# Antibody Fv design against a putative pterin-4-alpha-carbinolamine dehydratase

Target, a putative pterin-4-alpha-carbinolamine dehydratase: MTDLSQKHCVPCEGGDPPLTEEEEDGLIKKVNGWFLLRDGEHKIRKVFKLKSFKEAMRLVNSIATIAEKEGHHPDIYIFYNKVQIELFTHAVGGLSENDFIMASKIDLI

Starting Fv, with heavy (HC) and light (LC) chains each numbered sequentially: VH: QVQLQQSGAELVRPGASVTLSCKASGYDFTDLDIHWVKQTPVHGLEWIGTIFPADGFDAYNQKFKGKAILTAGKSSSTAYMELRSLTSEDSAVYYCTGTYLAIFYWGQGTLVTVSA VL: DVVMTQTPLSLPVSLGDQASISCRSSQSLDDENTRNFLHWYLQKPGQSPNLLIYKISNRASGVPDRFSGSGSGTDFTLKISRVEAEDLGVYFCSQSSIDSQTFGGGTKLEIK

Modelled complex:
Amino acid sequence: MTDLSQKHCVPCEGGDPPLTEEEEDGLIKKVNGWFLLRDGEHKIRKVFKLKSFKEAMRLVNSIATIAEKEGHHPDIYIFYNKVQIELFTHAVGGLSENDFIMASKIDLI
Amino acid sequence: QVQLQQSGAELVRPGASVTLSCKASGYDFTDLDIHWVKQTPVHGLEWIGTIFPADGFDAYNQKFKGKAILTAGKSSSTAYMELRSLTSEDSAVYYCTGTYLAIFYWGQGTLVTVSA
Amino acid sequence: DVVMTQTPLSLPVSLGDQASISCRSSQSLDDENTRNFLHWYLQKPGQSPNLLIYKISNRASGVPDRFSGSGSGTDFTLKISRVEAEDLGVYFCSQSSIDSQTFGGGTKLEIK
């Protein structure tokens, strides 16, 4: 079941705590191919390698559409035909459920 | 709820061109990828191409390059497919489909009949 | 292009039977970075195709749990645990990616 992808991001308040490591470990299993990074502020990362720059930019534009609709925006790095996506939540200083909701939606593109 | 309403049936002569339309409602048109699919008894379902109305980005099946031209009107929430230089091989039902994440919608189809 | 081959072309059943439809791709669909996705559609008589299963095994909204999809690599299966009259029609598998879609030739599920 891809129930994260059916959820919608909600605004995080300043002062809300980030997810615990146990919560992160549970949620990372519900997304595909994302790496959980804990060196510094916690974030998740996925790298896509596409066949061409045209396909990379189409993926980026699709992600941008989702991000604007959800009000939750990843860091996007474009290296020709590679796209690196990083997700974290500034307001909590780490990861929130929104980061995993976004990752699950990106997995459906 | 997304609805894709396609234009009505077309009876056209060989050598002519026709433009089919696909109007989206119930959803932000610029969120959707719009795909066009041909259906015949002989070849089944064949993907023609895709347009992403937000930026006009397109991709075509090689078989249909030069036959089909995809465009979109964002203000009218309508996708268009022009079929050029029609022959009897172009007689088919043509569908538009719209996708966004796990959302997949099909229009009702437009019958095109090419007859001398 | 990824070629999708369905078998059987016609599948006669009695109501209540279990049915199984196979779809084989010419290339592996396992590489998550190429983003080739396997879907199943049902086209009932006189209707447009409708999504049944997306990404191998996820049922679309409103699809009964008697439908299940499975598979990996190049081999994929749609199963119907107990066929009902409303399940009759033509089933198609497809693969989709950012710049391509291809469809299987269809399997007609019909009464014996």

All structures and outcomes here were computed, and none reflects a measured affinity.

## 1. HC p.Phe57Trp, p.Tyr100His and p.Leu101Ile

Following these three edits, the complex showed impaired predicted binding, so the starting design remained the parent. In the parent, HC Phe57 in CDR-H2 lay against target Arg58. In CDR-H3, Tyr100 packed against target Ile66 and Lys69, and Leu101 against target Ile66, Lys105 and Leu108. The variant reshaped all three side chains and could not be placed confidently, leaving the responsible edit unknown.

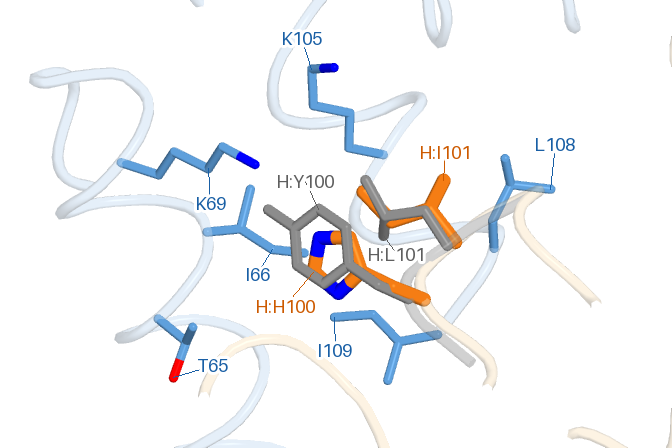
HC p.Leu101Ile and p.Tyr100His near target Ile66, Lys69, Lys105 and Leu108, with old side chains gray, new ones orange and target residues blue. Throughout, dashed lines are the polar contacts of just the one model drawn; only those that persist from model to model count as bonds in the text.

## 2. HC p.Leu101Phe

This edit was annotated as strongly affinity-reducing in the prediction and was discarded. HC Leu101 had rested on a greasy helical patch formed by target Ile66, Leu108 and the aliphatic stem of Lys105. With phenylalanine, no reliable complex emerged. Both residues are hydrophobic, so the patch probably favored leucine's particular shape.

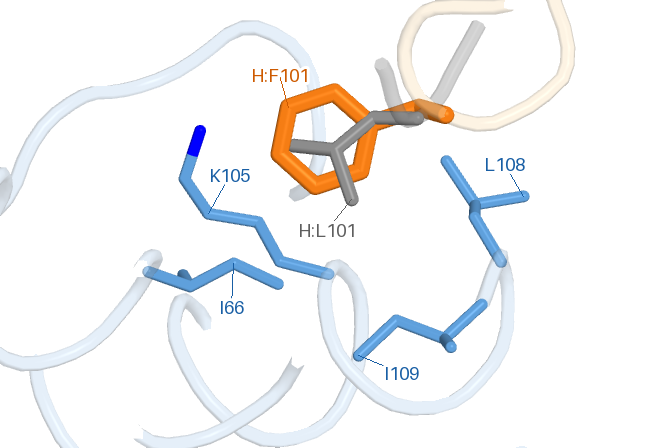
HC p.Leu101Phe beside target Ile66, Lys105, Leu108 and Ile109.

## 3. HC p.Leu101Trp with LC p.Asn33Asp and p.Arg35Asp

This variant's computed interface was far worse than the parent's, and it was dropped. In CDR-L1, Asn33 had only grazed target Lys49. LC Arg35 had packed against target Phe48 and hydrogen-bonded to the backbone of target Ile106, Asp107 and Ile109, although it sat near the like-charged target Lys46. Aspartate cannot donate those bonds, and tryptophan again replaced HC Leu101 with a ring. Either might explain why the binding mode became uncertain.

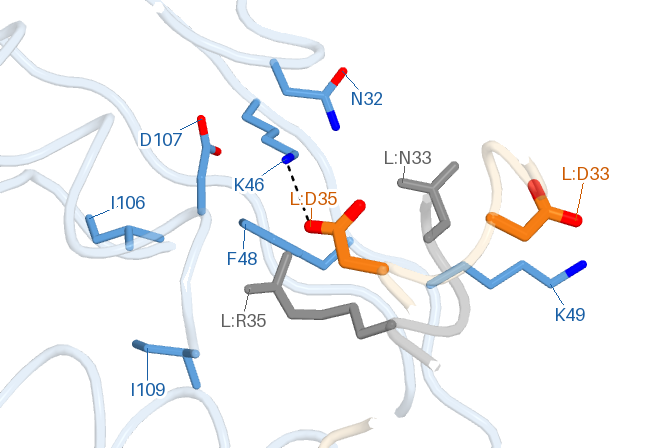
LC p.Arg35Asp and p.Asn33Asp with target Lys46, Phe48, Lys49, Ile106, Asp107 and Ile109.

## 4. HC p.Phe52Tyr

Following this edit, the complex showed improved predicted binding, and the variant became the parent. HC Phe52 in CDR-H2 had made no consistent target contact, whereas Tyr52 packed against target Arg58. An aromatic face suits arginine's long stem and flat, charged tip. The hydroxyl may have helped settle the ring there, though no hydrogen bond from it to the target appeared.

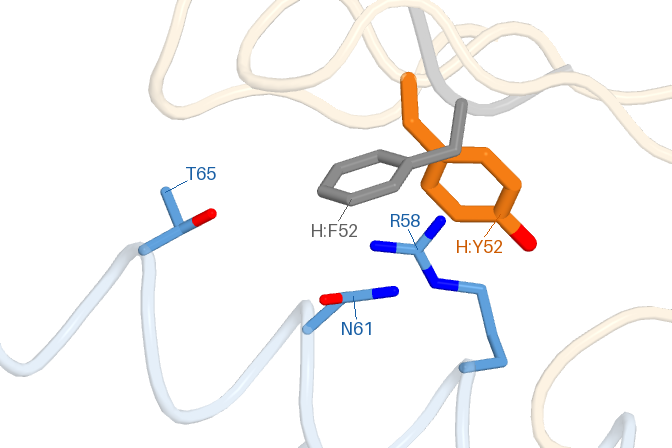
HC p.Phe52Tyr near target Arg58, Asn61 and Thr65.

## 5. HC p.Tyr52Phe and p.Phe104Tyr with LC p.Asn33Tyr

The predicted annotation for these edits was affinity-reducing, and the parent was kept. HC Phe52 retained the packing on target Arg58, and HC position 104 lacked a stable contact with either ring. LC Asn33 had brushed target residues Val47 to Leu50, while Tyr33 packed against Lys49. HC Asp55 also gained a hydrogen bond to target Asn61. These contacts did not explain the decline, though the variant had undone the previous beneficial edit.

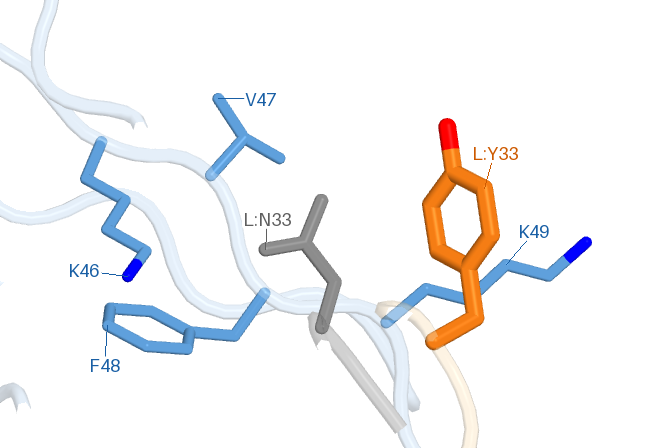
LC p.Asn33Tyr alongside target Lys46, Val47, Phe48 and Lys49.

## 6. HC p.Tyr100Ala with LC p.Asp99Glu

The modelled interface for this pair was worse than the parent's, so neither edit was retained. LC Asp99 in CDR-L3 had sat near the like-charged target Glu55. The longer Glu99 packed against target Lys54 and Arg58 and formed a salt bridge with Lys54, which looked favorable. HC Tyr100 had no steady contact in this parent, nor did Ala100. Removing the ring might have unsettled CDR-H3, but the contacts gave no clear cause.

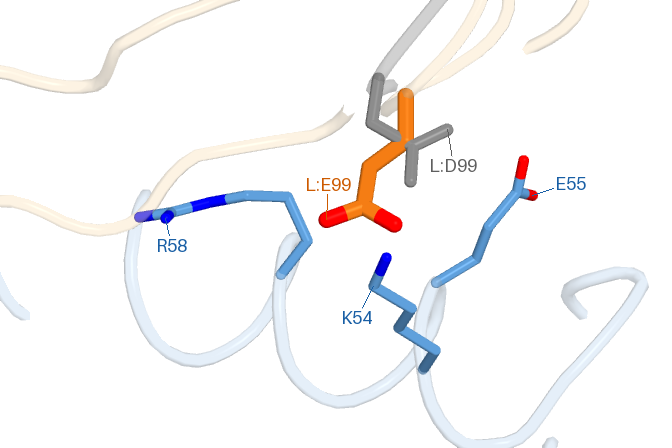
LC p.Asp99Glu near target Lys54, Glu55 and Arg58.

## 7. LC p.Arg35Pro and p.Phe37His

Following these CDR-L1 edits, predicted binding improved, and both were carried forward. LC Pro35 gave up arginine's backbone hydrogen bonds and its packing on target Phe48, but removed the positive charge near target Lys46 and packed against target Leu50. LC Phe37 had only skimmed target Asp107 and Ile109, whereas His37 hydrogen-bonded to the Ile109 backbone.

The neighboring loop residues also engaged. LC Glu32 packed against target Gly33 and bonded through its backbone to target Lys46, and LC Asn33 bonded to the target Val47 backbone. HC Asp31 lost its packing on target Lys69. A loop better seated along the target strand plausibly explained the gain, though the two edits could not be credited separately.

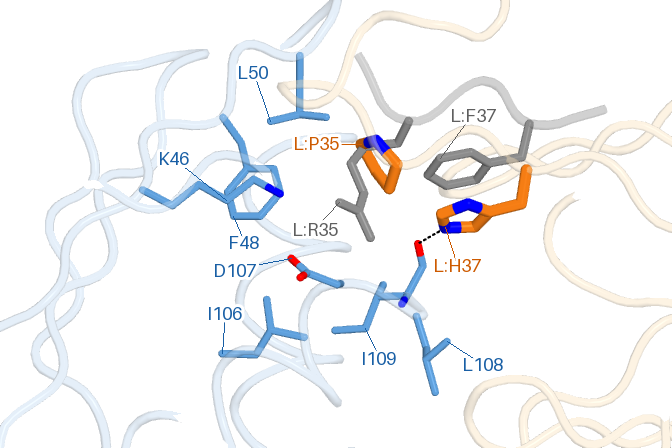
LC p.Arg35Pro and p.Phe37His with target Lys46, Phe48, Leu50, Asp107 and Ile109.

## 8. HC p.Tyr52Phe and p.Thr99Glu with LC p.Gln101Leu

These edits were annotated as roughly affinity-neutral in the prediction, and the parent stayed. HC Phe52 still packed against target Arg58, while HC position 99 and LC position 101 had no persistent contact before or after. Elsewhere, HC Asp31, Asp55 and Phe57 picked up target Lys69, Asn61 and Arg58, respectively, without net benefit. The HC Tyr52 hydroxyl therefore seemed dispensable in this combination.

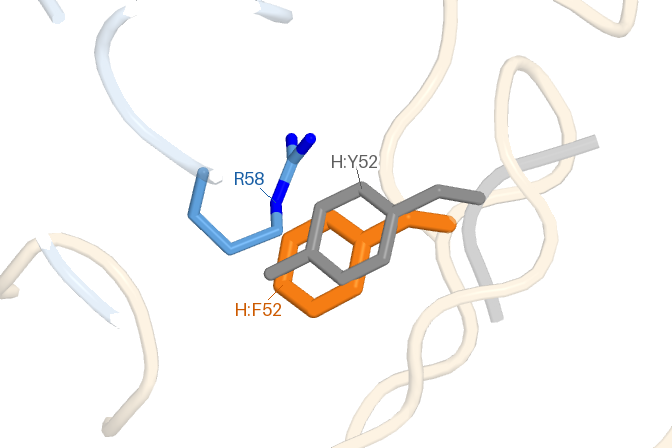
HC p.Tyr52Phe beside target Arg58.

## 9. HC p.Leu101Ala with LC p.Asn33Asp

This variant's computed interface fell below the parent's, and it was set aside. HC Ala101 reached only target Lys105, losing leucine's contacts with Ile66 and Leu108. LC Asp33 kept the backbone-to-backbone bond with target Lys49 but lacked the amide that had bonded to the Val47 backbone. HC Asp31 gained packing on target Lys69 as HC Tyr27 lost its hydrogen bond there. The underfilled hydrophobic patch was a likely cost, but neither edit was isolated.

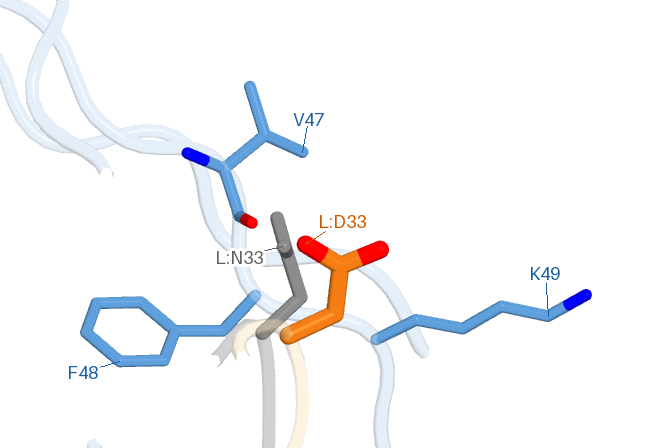
LC p.Asn33Asp next to target Val47, Phe48 and Lys49.

## 10. HC p.Tyr100Phe with LC p.His37Tyr

Following this pair of edits, predicted binding was severely impaired, and the parent was retained. HC Tyr100 had packed against target Lys69, and LC His37 had bonded to the target Ile109 backbone. The variant yielded no trustworthy pose. Tyrosine's longer reach may have been incompatible with the histidine's bond, or the HC Tyr100 hydroxyl may have mattered.

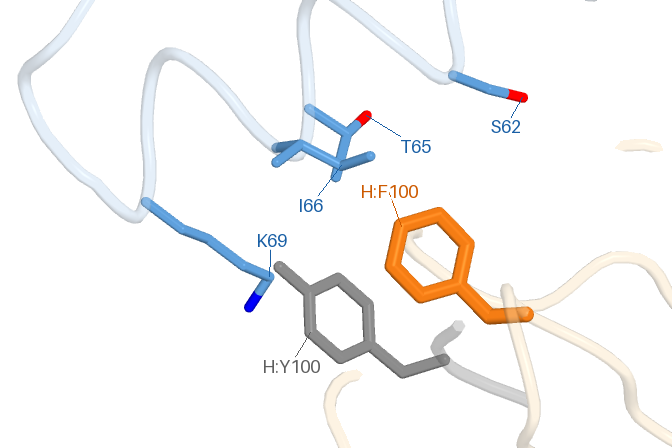
HC p.Tyr100Phe near target Ser62, Thr65, Ile66 and Lys69.

## 11. LC p.Asn33Met and p.Ile98Met

The predicted annotation here was about affinity-neutral, and neither edit was adopted. LC Met33 traded asparagine's hydrogen bond for packing on target Val47 and kept the backbone bond with Lys49. In CDR-L3, Met98 covered target Glu55, Arg58 and Leu59 as isoleucine had, suggesting that either aliphatic chain could serve. HC Asp31, Asp55 and Phe57 gained contacts, while HC Tyr27 and LC Glu32 lost their bonds to target Lys69 and Lys46, respectively.

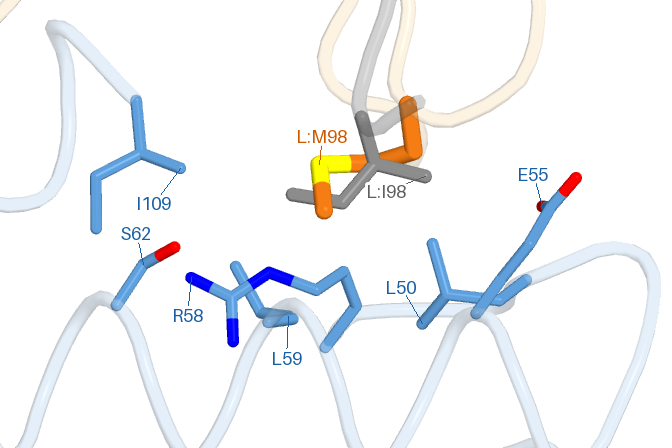
LC p.Ile98Met with target Glu55, Arg58, Leu59 and Ser62.

## 12. LC p.Glu32Gln and p.Thr34Asp

The modelled interface was about equal to that of the parent, which was kept. LC Glu32 had packed against target Asn32 and Gly33. Gln32 kept the Asn32 contact and its own backbone bond to target Lys46, and hydrogen-bonded to the Gly33 backbone. LC Asp34 lost threonine's marginal contact with target Lys49. The charge at LC position 32 appeared to matter little.

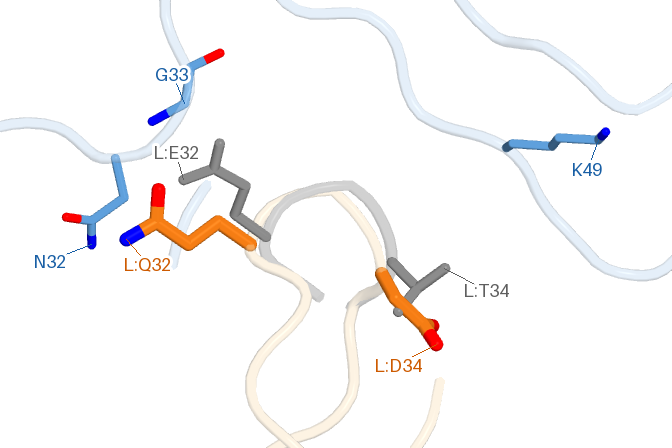
LC p.Glu32Gln and p.Thr34Asp near target Asn32, Gly33 and Lys49.

## 13. HC p.Thr99Asn

Following this edit, predicted binding was essentially unchanged, and the parent stood. Neither threonine nor asparagine at this CDR-H3 position made a lasting target contact, which fitted the neutral result of exchanging two small polar residues.

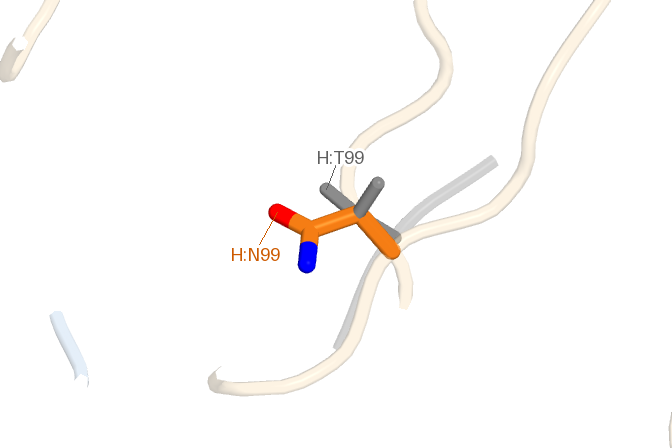
HC p.Thr99Asn, with no target residue close enough to be drawn.

## 14. HC p.Thr99Asn with LC p.Asp99Ala and p.Gln101Arg

These edits were annotated as affinity-enhancing in the prediction, and all three entered the parent. LC Asp99 had pressed against target Glu55, acid against acid. Ala99 kept the packing without the charge. HC position 99 and LC position 101 still had no steady target contact. HC Phe57 gained packing on target Lys54 and Glu55, and HC Asp55 bonded to target Asn61, while HC Tyr27 lost its bond to target Lys69.

HC p.Thr99Asn had been neutral alone, which pointed toward the LC edits. Relief of repulsion was the simplest explanation, but a contribution from LC Arg101 could not be excluded.

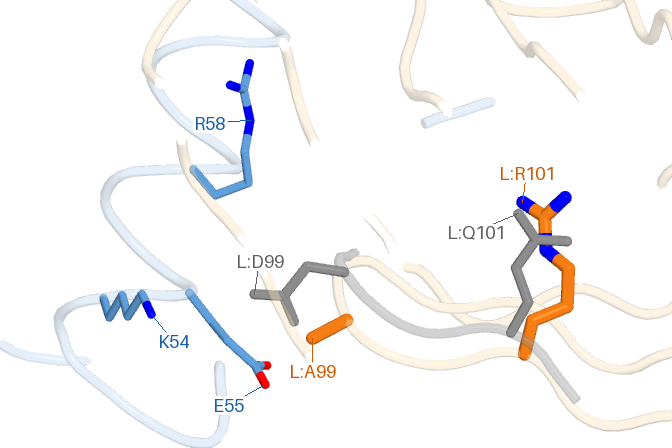
LC p.Asp99Ala and p.Gln101Arg with target Lys54, Glu55 and Arg58.

## 15. LC p.Glu32Leu and p.Asn33Ser

This variant's computed interface roughly matched the parent's, and it was not taken forward. LC Leu32 still packed against target Asn32 and Gly33. The side-chain bonds to the backbone of target Gly33 and Val47 disappeared, but the LC backbone stayed bonded to target Lys46 and Lys49. This stretch of CDR-L1 seemed to rely mainly on its main chain.

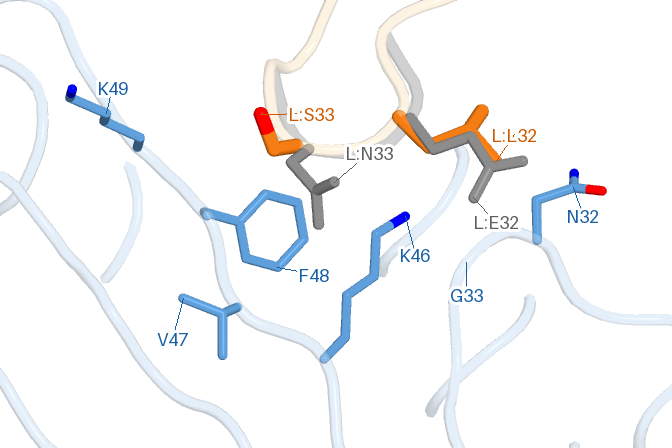
LC p.Glu32Leu and p.Asn33Ser beside target Asn32, Gly33, Lys46, Val47 and Lys49.

## 16. HC p.Tyr52Leu

Following this edit, predicted binding was impaired, so tyrosine stayed. HC Leu52 still touched target Arg58, and HC Asp33 gained a salt bridge to it, while HC Phe57 lost contact with target Glu55. The new salt bridge did not compensate, perhaps because a branched chain covers arginine less well than a flat ring.

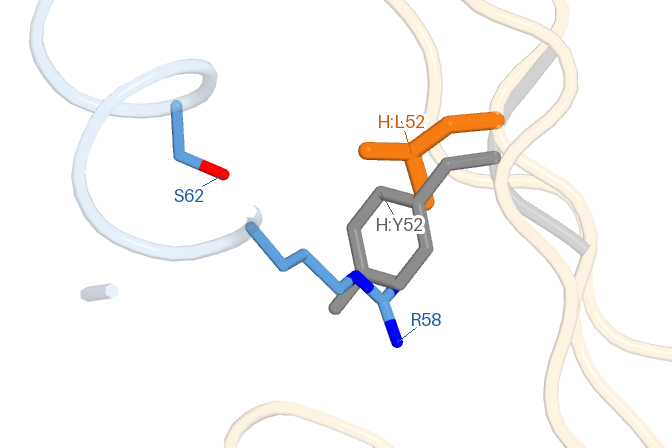
HC p.Tyr52Leu near target Arg58 and Ser62.

## 17. LC p.Asn36Thr

The predicted annotation for this edit was strongly affinity-reducing, and it was rejected. LC Asn36 had no stable target contact, yet with threonine the Fv could not be positioned confidently. Lost side-chain contacts therefore offered no explanation. Lying between LC Pro35 and His37, the asparagine may have supported a loop shape that β-branched threonine disfavored.

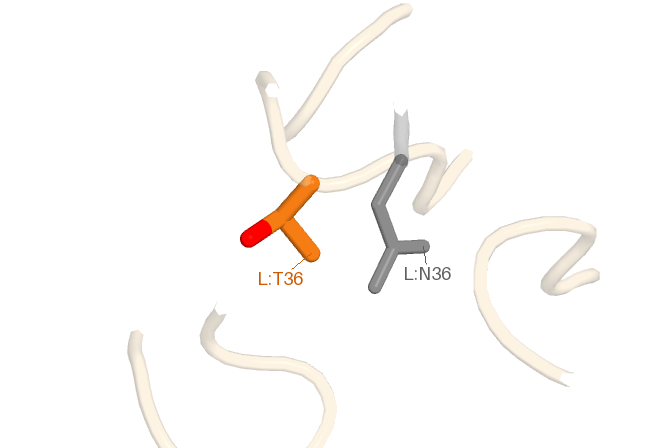
LC p.Asn36Thr, with no target residue near enough to be shown.

## 18. HC p.Tyr52Gln and p.Leu101Tyr

The modelled interface for this pair was worse than the parent's, and both edits were discarded. HC Gln52 kept contact with target Arg58 but lacked a ring. HC Tyr101 preserved leucine's contacts, reached target Ile109 and hydrogen-bonded to target Lys105, so a ring could be accommodated in this background. HC Asp33 formed a salt bridge with target Arg58, and HC Ala102 and LC Lys55 packed against target Leu108. However, HC Phe57 and LC Ala99 both lost target Glu55. The shifts partly resembled those of HC p.Tyr52Leu, but either edit could have contributed.

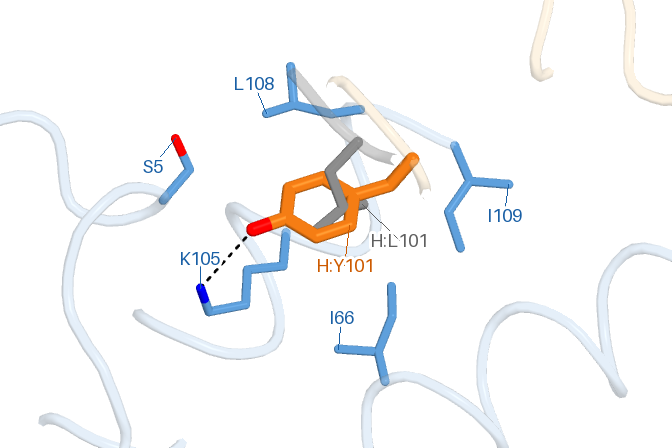
HC p.Leu101Tyr with target Ile66, Lys105, Leu108 and Ile109.

## The resulting design

Variant 14 was the best overall, with a confidently modelled interface and far better predicted binding than the start. It carried HC p.Phe52Tyr and p.Thr99Asn, and LC p.Arg35Pro, p.Phe37His, p.Asp99Ala and p.Gln101Arg.

Final sequence: VH: QVQLQQSGAELVRPGASVTLSCKASGYDFTDLDIHWVKQTPVHGLEWIGTIYPADGFDAYNQKFKGKAILTAGKSSSTAYMELRSLTSEDSAVYYCTGNYLAIFYWGQGTLVTVSA VL: DVVMTQTPLSLPVSLGDQASISCRSSQSLDDENTPNHLHWYLQKPGQSPNLLIYKISNRASGVPDRFSGSGSGTDFTLKISRVEAEDLGVYFCSQSSIASRTFGGGTKLEIK

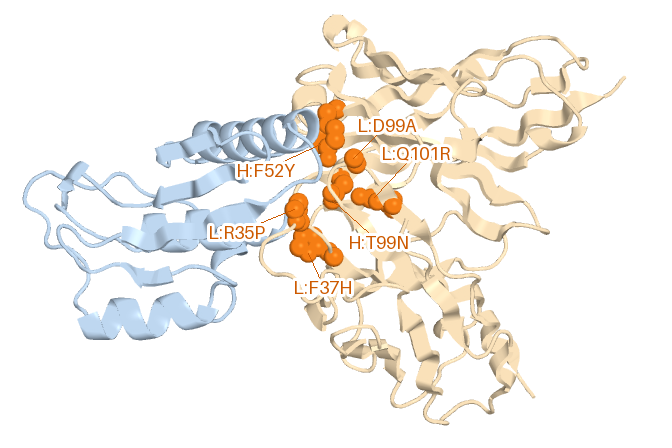
The final complex, with the target pale blue, the binder pale orange and side chains that differ from the start as orange spheres.

## What the predictions favor for this target

On the helix bearing target Arg58, the predictions favored an aromatic residue at HC position 52, preferably tyrosine, an aliphatic one at LC position 98, and uncharged alanine at LC position 99 beside target Glu55. HC Phe57 added packing. Acids faced the basic residues, with HC Asp31, Asp55 and Asp58 paired to target Lys69, Arg58 and Lys54, respectively, though these acids were never edited.

The patch of target Ile66, Lys105 and Leu108 favored HC Leu101, with Tyr100 alongside on target Ile66 and Lys69. Every variant replacing either residue fared worse, although most carried other edits. LC Tyr54 and Lys55 flanked the patch at target Leu108 and Asp107.

Along the target strand and C-terminus, the predictions favored LC Pro35 against target Leu50, LC His37 bonded to target Ile109, and Asn36 preserved between them. LC positions 32 and 33 tolerated several side chains while their backbone bonds largely held.

The predictions argued against reshaping HC Leu101, removing the ring at HC position 52 or disturbing LC Asn36, and, less directly, against like charges beside target Lys46 and Glu55. An added salt bridge or hydrogen bond did not by itself signal better predicted binding.